The target is cell division protein SepF from Fusobacterium: MEKETSIVFLKPKRFEDCDDCVRYVAEDKIVNVNLKDLKEKDARRLYDYVHGAVYVKQAKLIDIGENIFCCVPKNINSEVKYNQGNTSKSNEEEEIIPFAK

The starting binder is this nanobody, numbered sequentially rather than by antibody convention: EVQLLESGGGLVQPGGSLRLSCAASGFEIEGYFMSWVRQAPGKGPEWVSGIFFDSSFIYYARSVKGRFTISRDNSKNTLYLQMNSLRAEDTAVYYCARAPVGFDYEVNLGNFEYRGQGTLVTVSS

Predicted starting complex, target first:
């Protein structure tokens, strides 16, 4: 029996909050990060910082729009649901959709 | 008043299919991360699947990948779980759950909000 699944929802207020995001990623938790409270430059910095941790953990980082990105541990299954009409599938998993601010 | 009403459970043979429904009232599910959680007899609860507030992203537990599909219909304020290729280990009472409102938190089985009475799914030959 696997341990209880944890799903983390974070809304960082400053770049330094990236440490919390990375810690949860390192713990193989599902991490959803809402960037709306960050200035544009800090949001990009935090995103890039967390992306490094995601790479090391062999997790996936998925930008789902509306200032939210998701870090999915290697052992959790996920699915992006668009409103149809798009052909973008997981074939571009590392090159993600640009942020909308 | 906020309510969640699960339905659609029943007795089914291994390999069969069921579609569970969770009718919400008193709030709009569109704004919430919603999940299905199940509890097998004599066991602790197990998270099954979760869906983002705008249906843009879905998570599944490894045990149900490829067999279960979570969805919702905002016009009916209802969450669904389509269960295919059912196995004996899927026998459980299934609950829908709403994530707590707020930020900078971790949600797990102990702090999801509002569970109806659940709907029993029994998979047996």
């Amino acid at each position: 029996m696997e341990k209880e699944t944890s799903i983390v929802f974070l809304k960082p207020k400053r770049f330094e909050d990236c440490d919390d995001c990375v810690r949860y990623v390192a713990e193989d938790k599902i991490v959803n990060v809402n960037l709306k409270d960050l200035k544009e430059k800090d949001a990009r910095r935090l995103y890039d910082y967390v992306h490094g941790a995601v790479y090391v953990k062999q997790a996936k980082l998925i930008d789902i729009g509306e200032n939210i990105f998701c870090c999915v541990p290697k052992n959790i299954n996920s699915e992006v649901k668009y409103n149809q009409g798009n052909t973008s599938k997981s074939n571009e998993e590392e090159e993600i959709i640009p942020f909308a601010k | 008043e906020v309510q969640l009403l699960e339905s659609g459970g029943g007795l089914v043979q291994p390999g069969g299919s069921l579609r569970l429904s969770c009718a919400a009232s008193g709030f709009e599910i569109e704004g919430y991360f919603m999940s299905w959680v199940r509890q097998a007899p004599g066991k602790g609860p197990e998270w099954v699947s979760g869906i983002f507030f705008d249906s843009s992203f879905i998570y599944y537990a490894r045990s149900v990948k490829g067999r279960f599909t979570i969805s919702r219909d905002n016009s009916k304020n209802t969450l669904y779980l389509q269960m295919n290729s059912l196995r004996a280990e899927d026998t459980a009472v299934y609950y829908c759950a709403r994530a707590p409102v707020g930020f900078d938190y971790e949600v797990n089985l102990g702090n999801f909000e509002y569970r109806g009475q659940g709907t029993l799914v029994t998979v047996s030959s």

All structures and binding effects here are model predictions, so experiments might show something different.

## Phe33Glu and Phe52Tyr

What happens when the binder takes Phe33Glu in CDR1 and Phe52Tyr in CDR2? Predicted binding is reduced. Phe33 originally rests against the target's Ile7 and Phe9, and Phe52 against its Asn32, Ile64 and Cys70. Added polarity may suit these mostly hydrophobic surfaces poorly, but the variant cannot be placed reliably, and neither change is isolated.

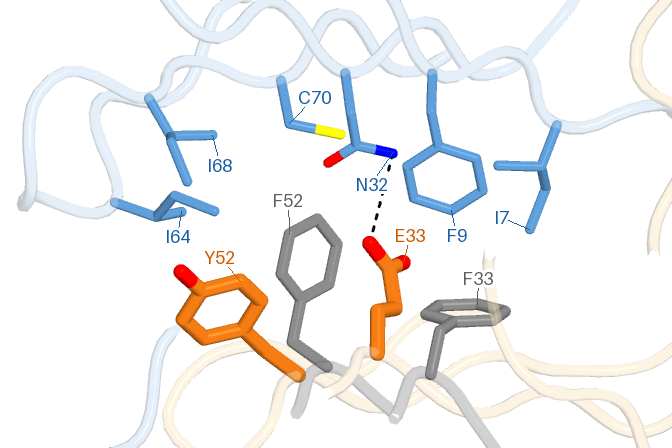
Phe33Glu and Phe52Tyr, with old side chains in gray, new ones in orange and target residues, including Ile7, Phe9 and Ile64, in blue. Only one of the repeated predictions is pictured each time, with dashes for its possible hydrogen bonds; some don't hold up in repeat predictions, and the text doesn't count them.

## Phe33Leu

How does Phe33Leu fare? It reduces predicted binding, and its position on the target is uncertain. Leucine is still hydrophobic, but may cover SepF's Ile7 and Phe9 less fully than a broad aromatic ring.

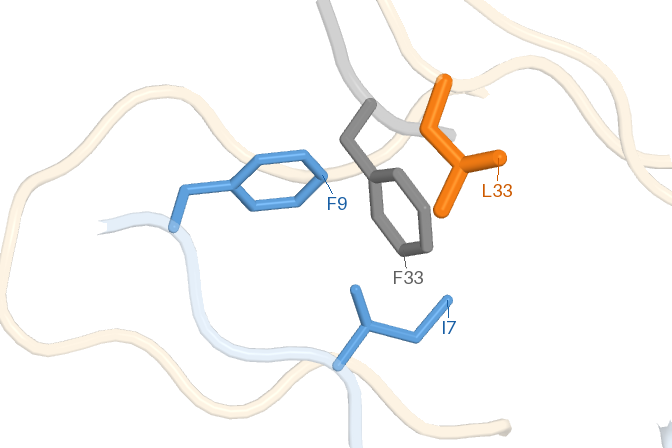
Phe33Leu beside target Ile7 and Phe9.

## Phe52Trp and Phe103Arg

What about Phe52Trp with Phe103Arg in CDR3? Predicted binding is reduced, with no dependable bound structure. Tryptophan could crowd target Asn32, Ile64 and Cys70, while arginine brings positive charge to a position touching target Lys11. Either could be responsible.

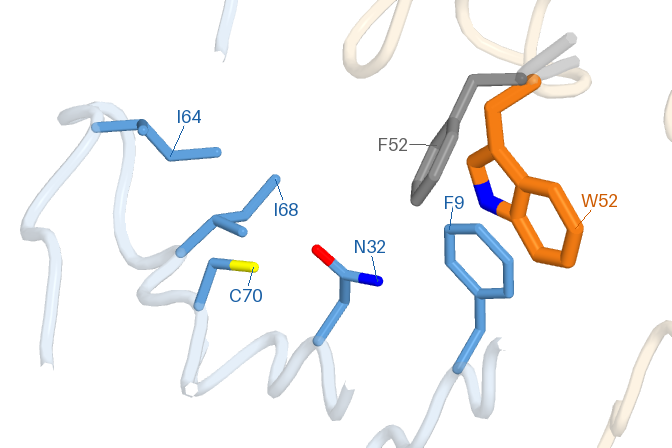
Phe52Trp near target Asn32, Ile64 and Cys70.

## Tyr59Ile

What does Tyr59Ile do in CDR2? Predicted binding is improved, and this variant becomes the parent sequence. Tyrosine lies against target Ile30, Val72, Ile76 and Ser78 and hydrogen-bonds to Asn32; isoleucine meets target Thr5 and Ser78.

The binder also shifts. Its Phe52 leaves its earlier partners for SepF's Phe9, its Phe57 reaches SepF's Ile7, and its Ser56 gains a backbone hydrogen bond with SepF's Asn83. The smaller side chain may permit a better overall fit.

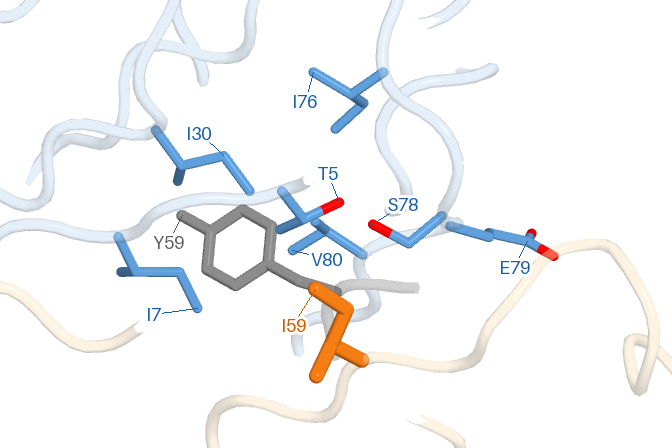
Tyr59Ile among target Thr5, Ile30, Ile76 and Ser78.

## Ser56Ile

How does this parent sequence respond to Ser56Ile in CDR2? The change reduces predicted binding. Isoleucine touches target Val80 and Lys81, and its backbone bonds to Lys81 instead of Asn83. The binder moves, pulling framework Trp47 off target Thr5 and Ile7, and Phe57 off Ile7. These losses may outweigh the new packing.

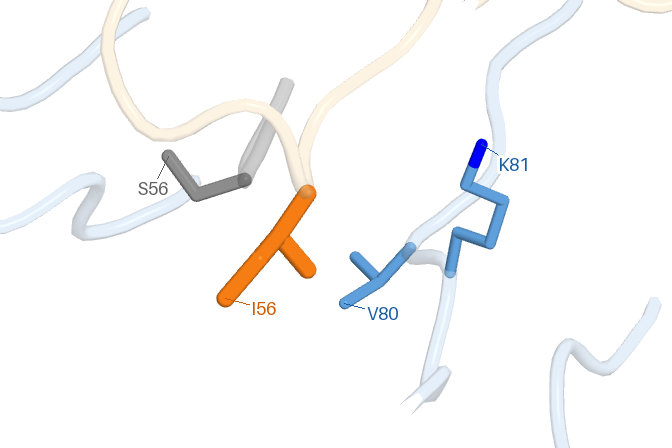
Ser56Ile by target Val80 and Lys81, with the old binder overlaid on the new pose.

## Asn108Thr and Leu109His

What follows from Asn108Thr and Leu109His in CDR3? Predicted binding is greatly reduced, and the binder's placement becomes unclear. In the parent sequence, Asn108 contacts target Ser6 and Leu109 only grazes target Glu4. These modest contacts do not explain so large a loss.

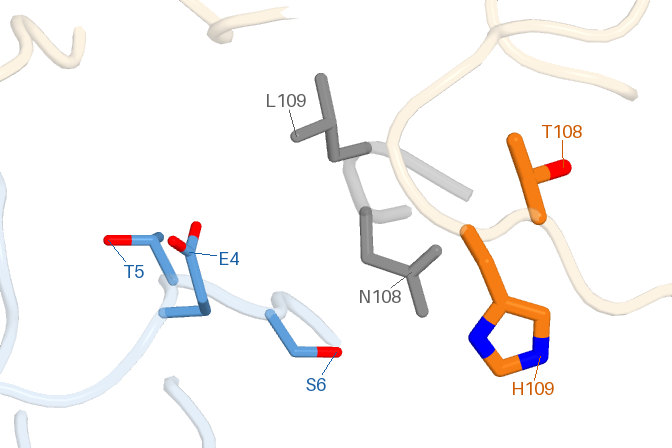
Asn108Thr and Leu109His, overlaid on the earlier pose, near target Glu4, Thr5 and Ser6.

## Phe103Arg

What does Phe103Arg do alone? It sharply reduces predicted binding. The binder's phenylalanine lies against target Leu10 and Lys11. Arginine's contacts are uncertain, but it plausibly sacrifices nonpolar packing and repels the lysine.

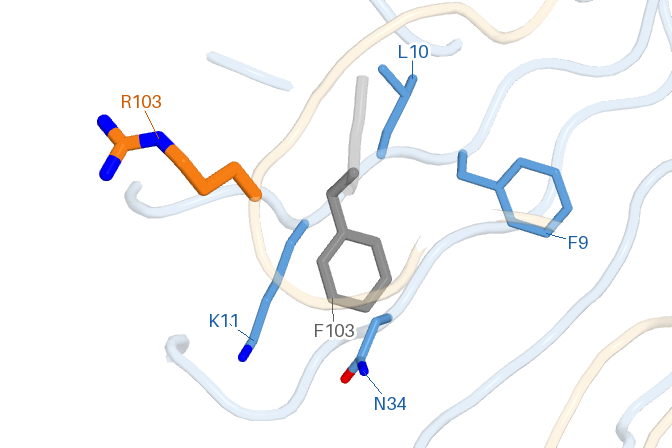
Phe103Arg beside target Phe9, Leu10 and Lys11.

## Phe57Gly and Asn108Gly

What if the binder carries Phe57Gly and Asn108Gly? Predicted binding is greatly reduced, and no reliable arrangement emerges. The changes remove Phe57's ring from target Ile7, Ile30, Val80 and Tyr82, and Asn108's side chain from target Ser6. Lost packing and looser loops could both contribute.

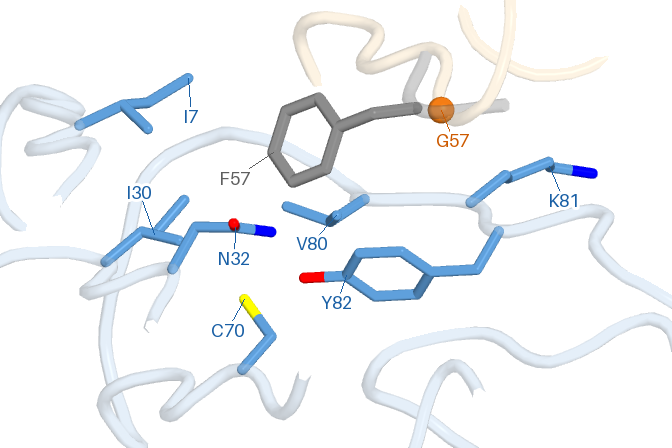
Phe57Gly, overlaid on the earlier pose, with target Ile7, Ile30, Val80 and Tyr82.

## Ser56Gln and Glu106Trp

How do Ser56Gln and Glu106Trp fare together? They strongly reduce predicted binding, leaving the new contacts unknown. Ser56 normally bonds to the backbone of target Asn83, while Glu106 in CDR3 hydrogen-bonds to target Ser6, touches Val8 and forms a salt bridge with Lys29. Tryptophan cannot supply that charge, though glutamine may also matter.

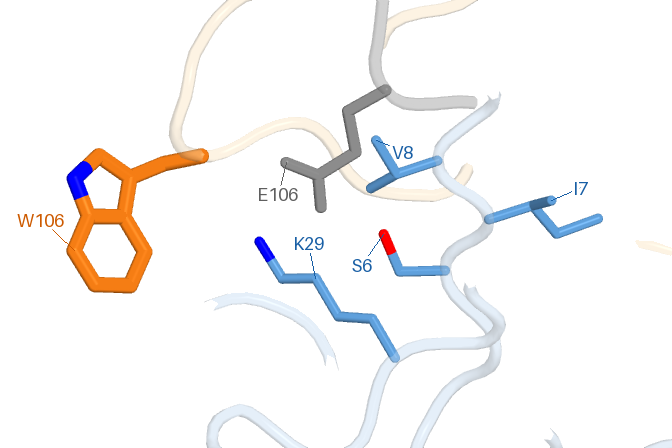
Glu106Trp, superposed on the earlier pose, near target Ser6, Val8 and Lys29.

## Glu106Asp

What is the effect of Glu106Asp? Predicted binding is greatly reduced, without a trustworthy model of the complex. Aspartate keeps the charge but is one carbon shorter, suggesting that reach toward target Ser6 and Lys29 matters.

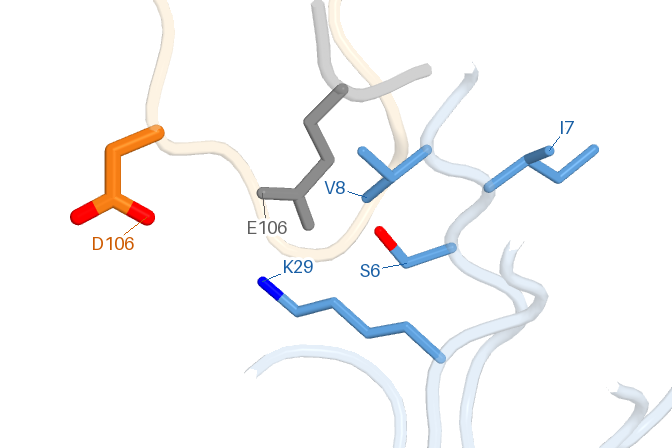
Glu106Asp, superposed on the earlier pose, with target Ser6 and Lys29.

## Glu106Leu

And Glu106Leu? Here too predicted binding is much reduced and the placement uncertain. Leucine can neither pair with target Lys29 nor offer a side-chain hydrogen bond to Ser6. The position appears to need both glutamate's length and its charge.

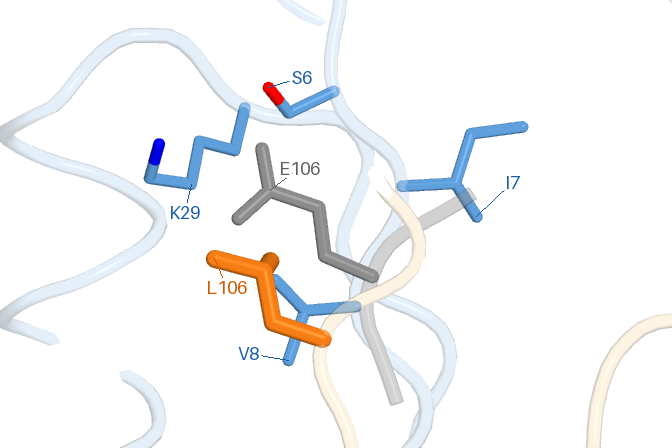
Glu106Leu beside target Ser6, Val8 and Lys29.

## Phe52Met and Val107Ile

What comes of pairing Phe52Met with Val107Ile in CDR3? Predicted binding is greatly improved, and both changes join Tyr59Ile in the parent sequence. Like their predecessors, both residues touch target Phe9, and position 107 keeps its backbone bond with target Ile7.

Elsewhere, binder Asn108 gains a hydrogen bond to target Ser6, while Phe33 leaves target Phe9 and Ile59 leaves target Thr5 and Ser78. Flexible methionine and larger isoleucine may fit around Phe9 more snugly, but neither can be credited alone.

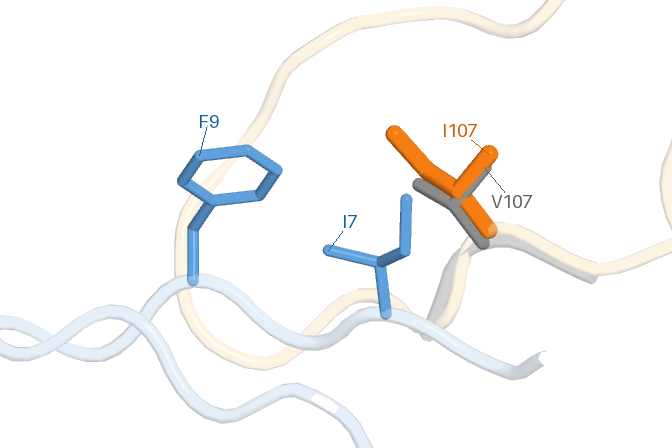
Val107Ile next to target Ile7 and Phe9.

## Ile58Lys and Ile59Tyr

How does the updated parent sequence take Ile58Lys and Ile59Tyr in CDR2? Its predicted binding is sharply reduced, with no clear docking position. Beforehand, Ile58 shares a backbone bond with target Lys81, and Ile59 sits against target Ile7 and Val80. Charge repulsion or tyrosine's bulk could disturb this stretch.

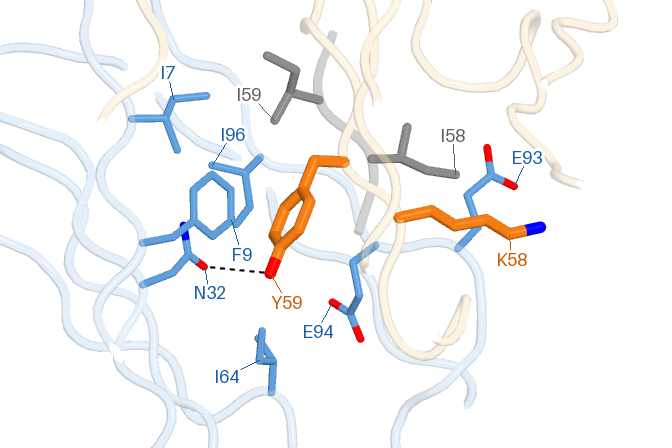
Ile58Lys and Ile59Tyr with target residues including Ile7, Phe9 and Asn32.

## Asp104Leu

What does Asp104Leu bring to CDR3? It greatly reduces predicted binding. Leucine touches target Leu10 but gives up aspartate's backbone bond with Phe9, and the binder's neighboring Phe103 loses target Phe9, Leu10 and Lys11. Aspartate may help hold the loop in shape.

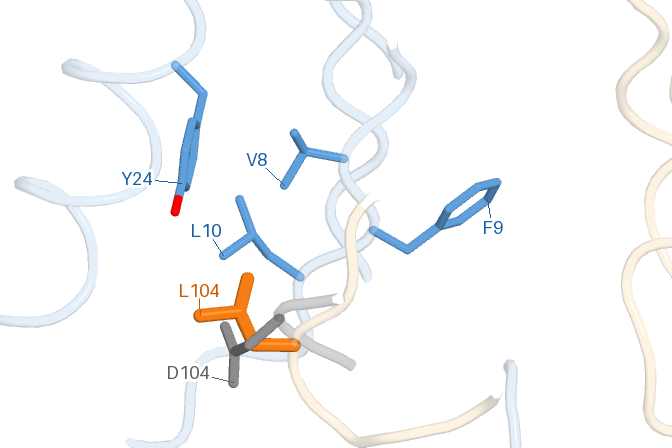
Asp104Leu near target Phe9, Leu10 and Tyr24.

## Gly31Asp and Met52Tyr

What about Gly31Asp in CDR1 alongside Met52Tyr? Predicted binding is strongly reduced, and the bound geometry is unresolved. Gly31 has no consistent target partner, whereas Met52 touches SepF's Phe9. A rigid ring may fit poorly there, or replacing glycine may strain CDR1.

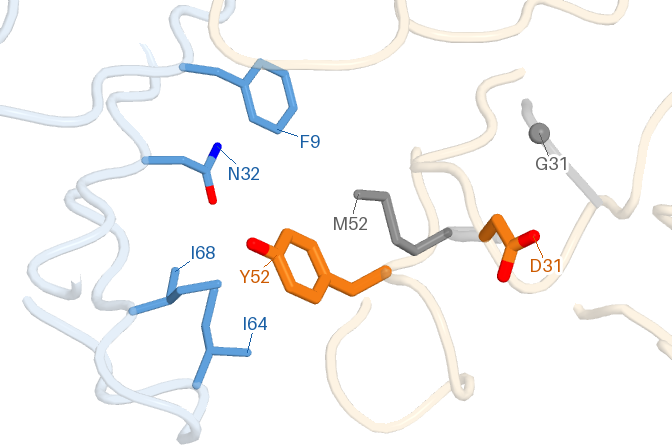
Gly31Asp and Met52Tyr with target Phe9, Asn32, Ile64 and Ile68.

## Ser56Arg and Ile59Tyr

Where do Ser56Arg and Ile59Tyr lead? Predicted binding is much reduced, and the variant cannot be positioned with confidence. Larger side chains might disrupt Ser56's backbone bond with target Asn83 or Ile59's fit against target Ile7 and Val80.

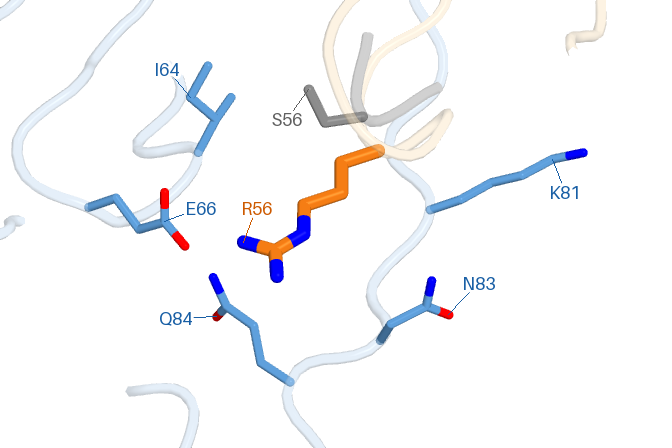
Ser56Arg near target Glu66, Lys81 and Asn83.

## Asp54Asn and Phe57Leu

How do Asp54Asn and Phe57Leu perform in CDR2? Together they greatly reduce predicted binding. Position 54, previously without a steady partner, hydrogen-bonds to target Ile64 and Asn83. Position 57 trades target Ile7, Ile30, Val80 and Tyr82 for Ile62, Ile64 and Cys70. The binder shifts, separating Met52 from target Phe9 and breaking Ser56's backbone bond with target Asn83. The new contacts apparently do not compensate.

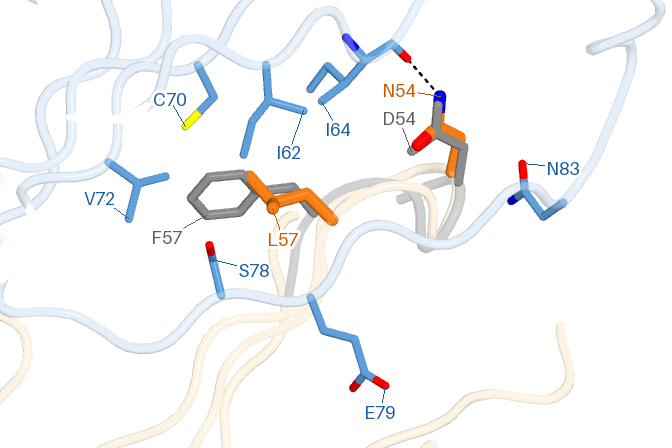
Asp54Asn and Phe57Leu by target Ile62, Ile64, Cys70 and Asn83, with the old binder overlaid on the new pose.

## Ile58Lys

What does Ile58Lys do by itself? Predicted binding is greatly reduced. The backbone bond with target Lys81 survives, while binder Asn108 loses its hydrogen bond to target Ser6 and some packing is gained elsewhere. Repulsion between the lysines is possible, but the contacts do not clearly explain the loss.

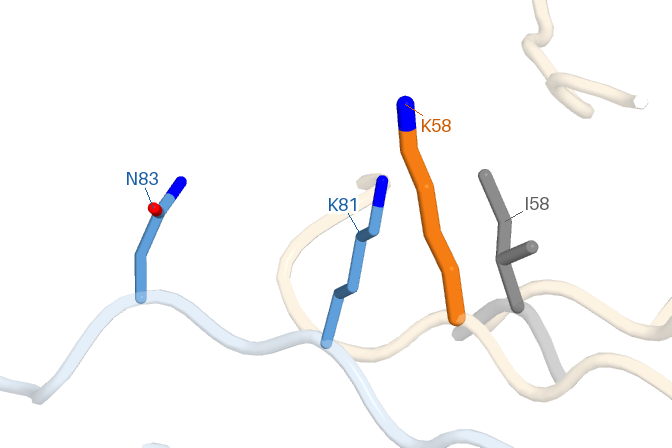
Ile58Lys beside target Lys81 and Asn83.

## What SepF wants from a binder

The best design carries Phe52Met, Tyr59Ile and Val107Ile: EVQLLESGGGLVQPGGSLRLSCAASGFEIEGYFMSWVRQAPGKGPEWVSGIMFDSSFIIYARSVKGRFTISRDNSKNTLYLQMNSLRAEDTAVYYCARAPVGFDYEINLGNFEYRGQGTLVTVSS

Its predicted binding is greatly improved over the start, with moderate confidence in the modelled interface.

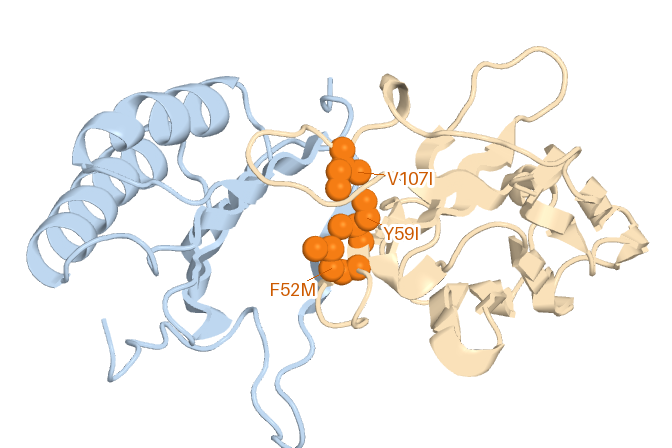
The final complex, with SepF pale blue, the binder pale orange and the side chains from Phe52Met, Tyr59Ile and Val107Ile as orange spheres.

The predictions favor backbone pairing along two stretches of SepF. Binder Asp104 and Ile107 bond to target Phe9 and Ile7, while binder Ser56, Ile58, Tyr60 and Arg62 bond to target Asn83, Lys81, Glu79 and Asn77, respectively.

They also favor hydrophobic cover over SepF's Ile7, Phe9, Leu10 and Val80. The binder supplies this through aromatic Phe33, Trp47, Phe57 and Phe103, compact Ile59, and the combination of Met52 and Ile107. Binder Glu106 provides a long acidic side chain for target Ser6 and Lys29. Binder Arg62 and Lys65 form salt bridges with target Glu79, although no variant tests them or Trp47.

On the binder, the predictions argue against shortening or neutralizing Glu106, placing positive charge at 58 or 103, and putting leucine at 33 or 104. Bulk at 56, larger rings at 52 and loss of the ring at 57 also look unfavorable, though that evidence comes mostly from paired changes.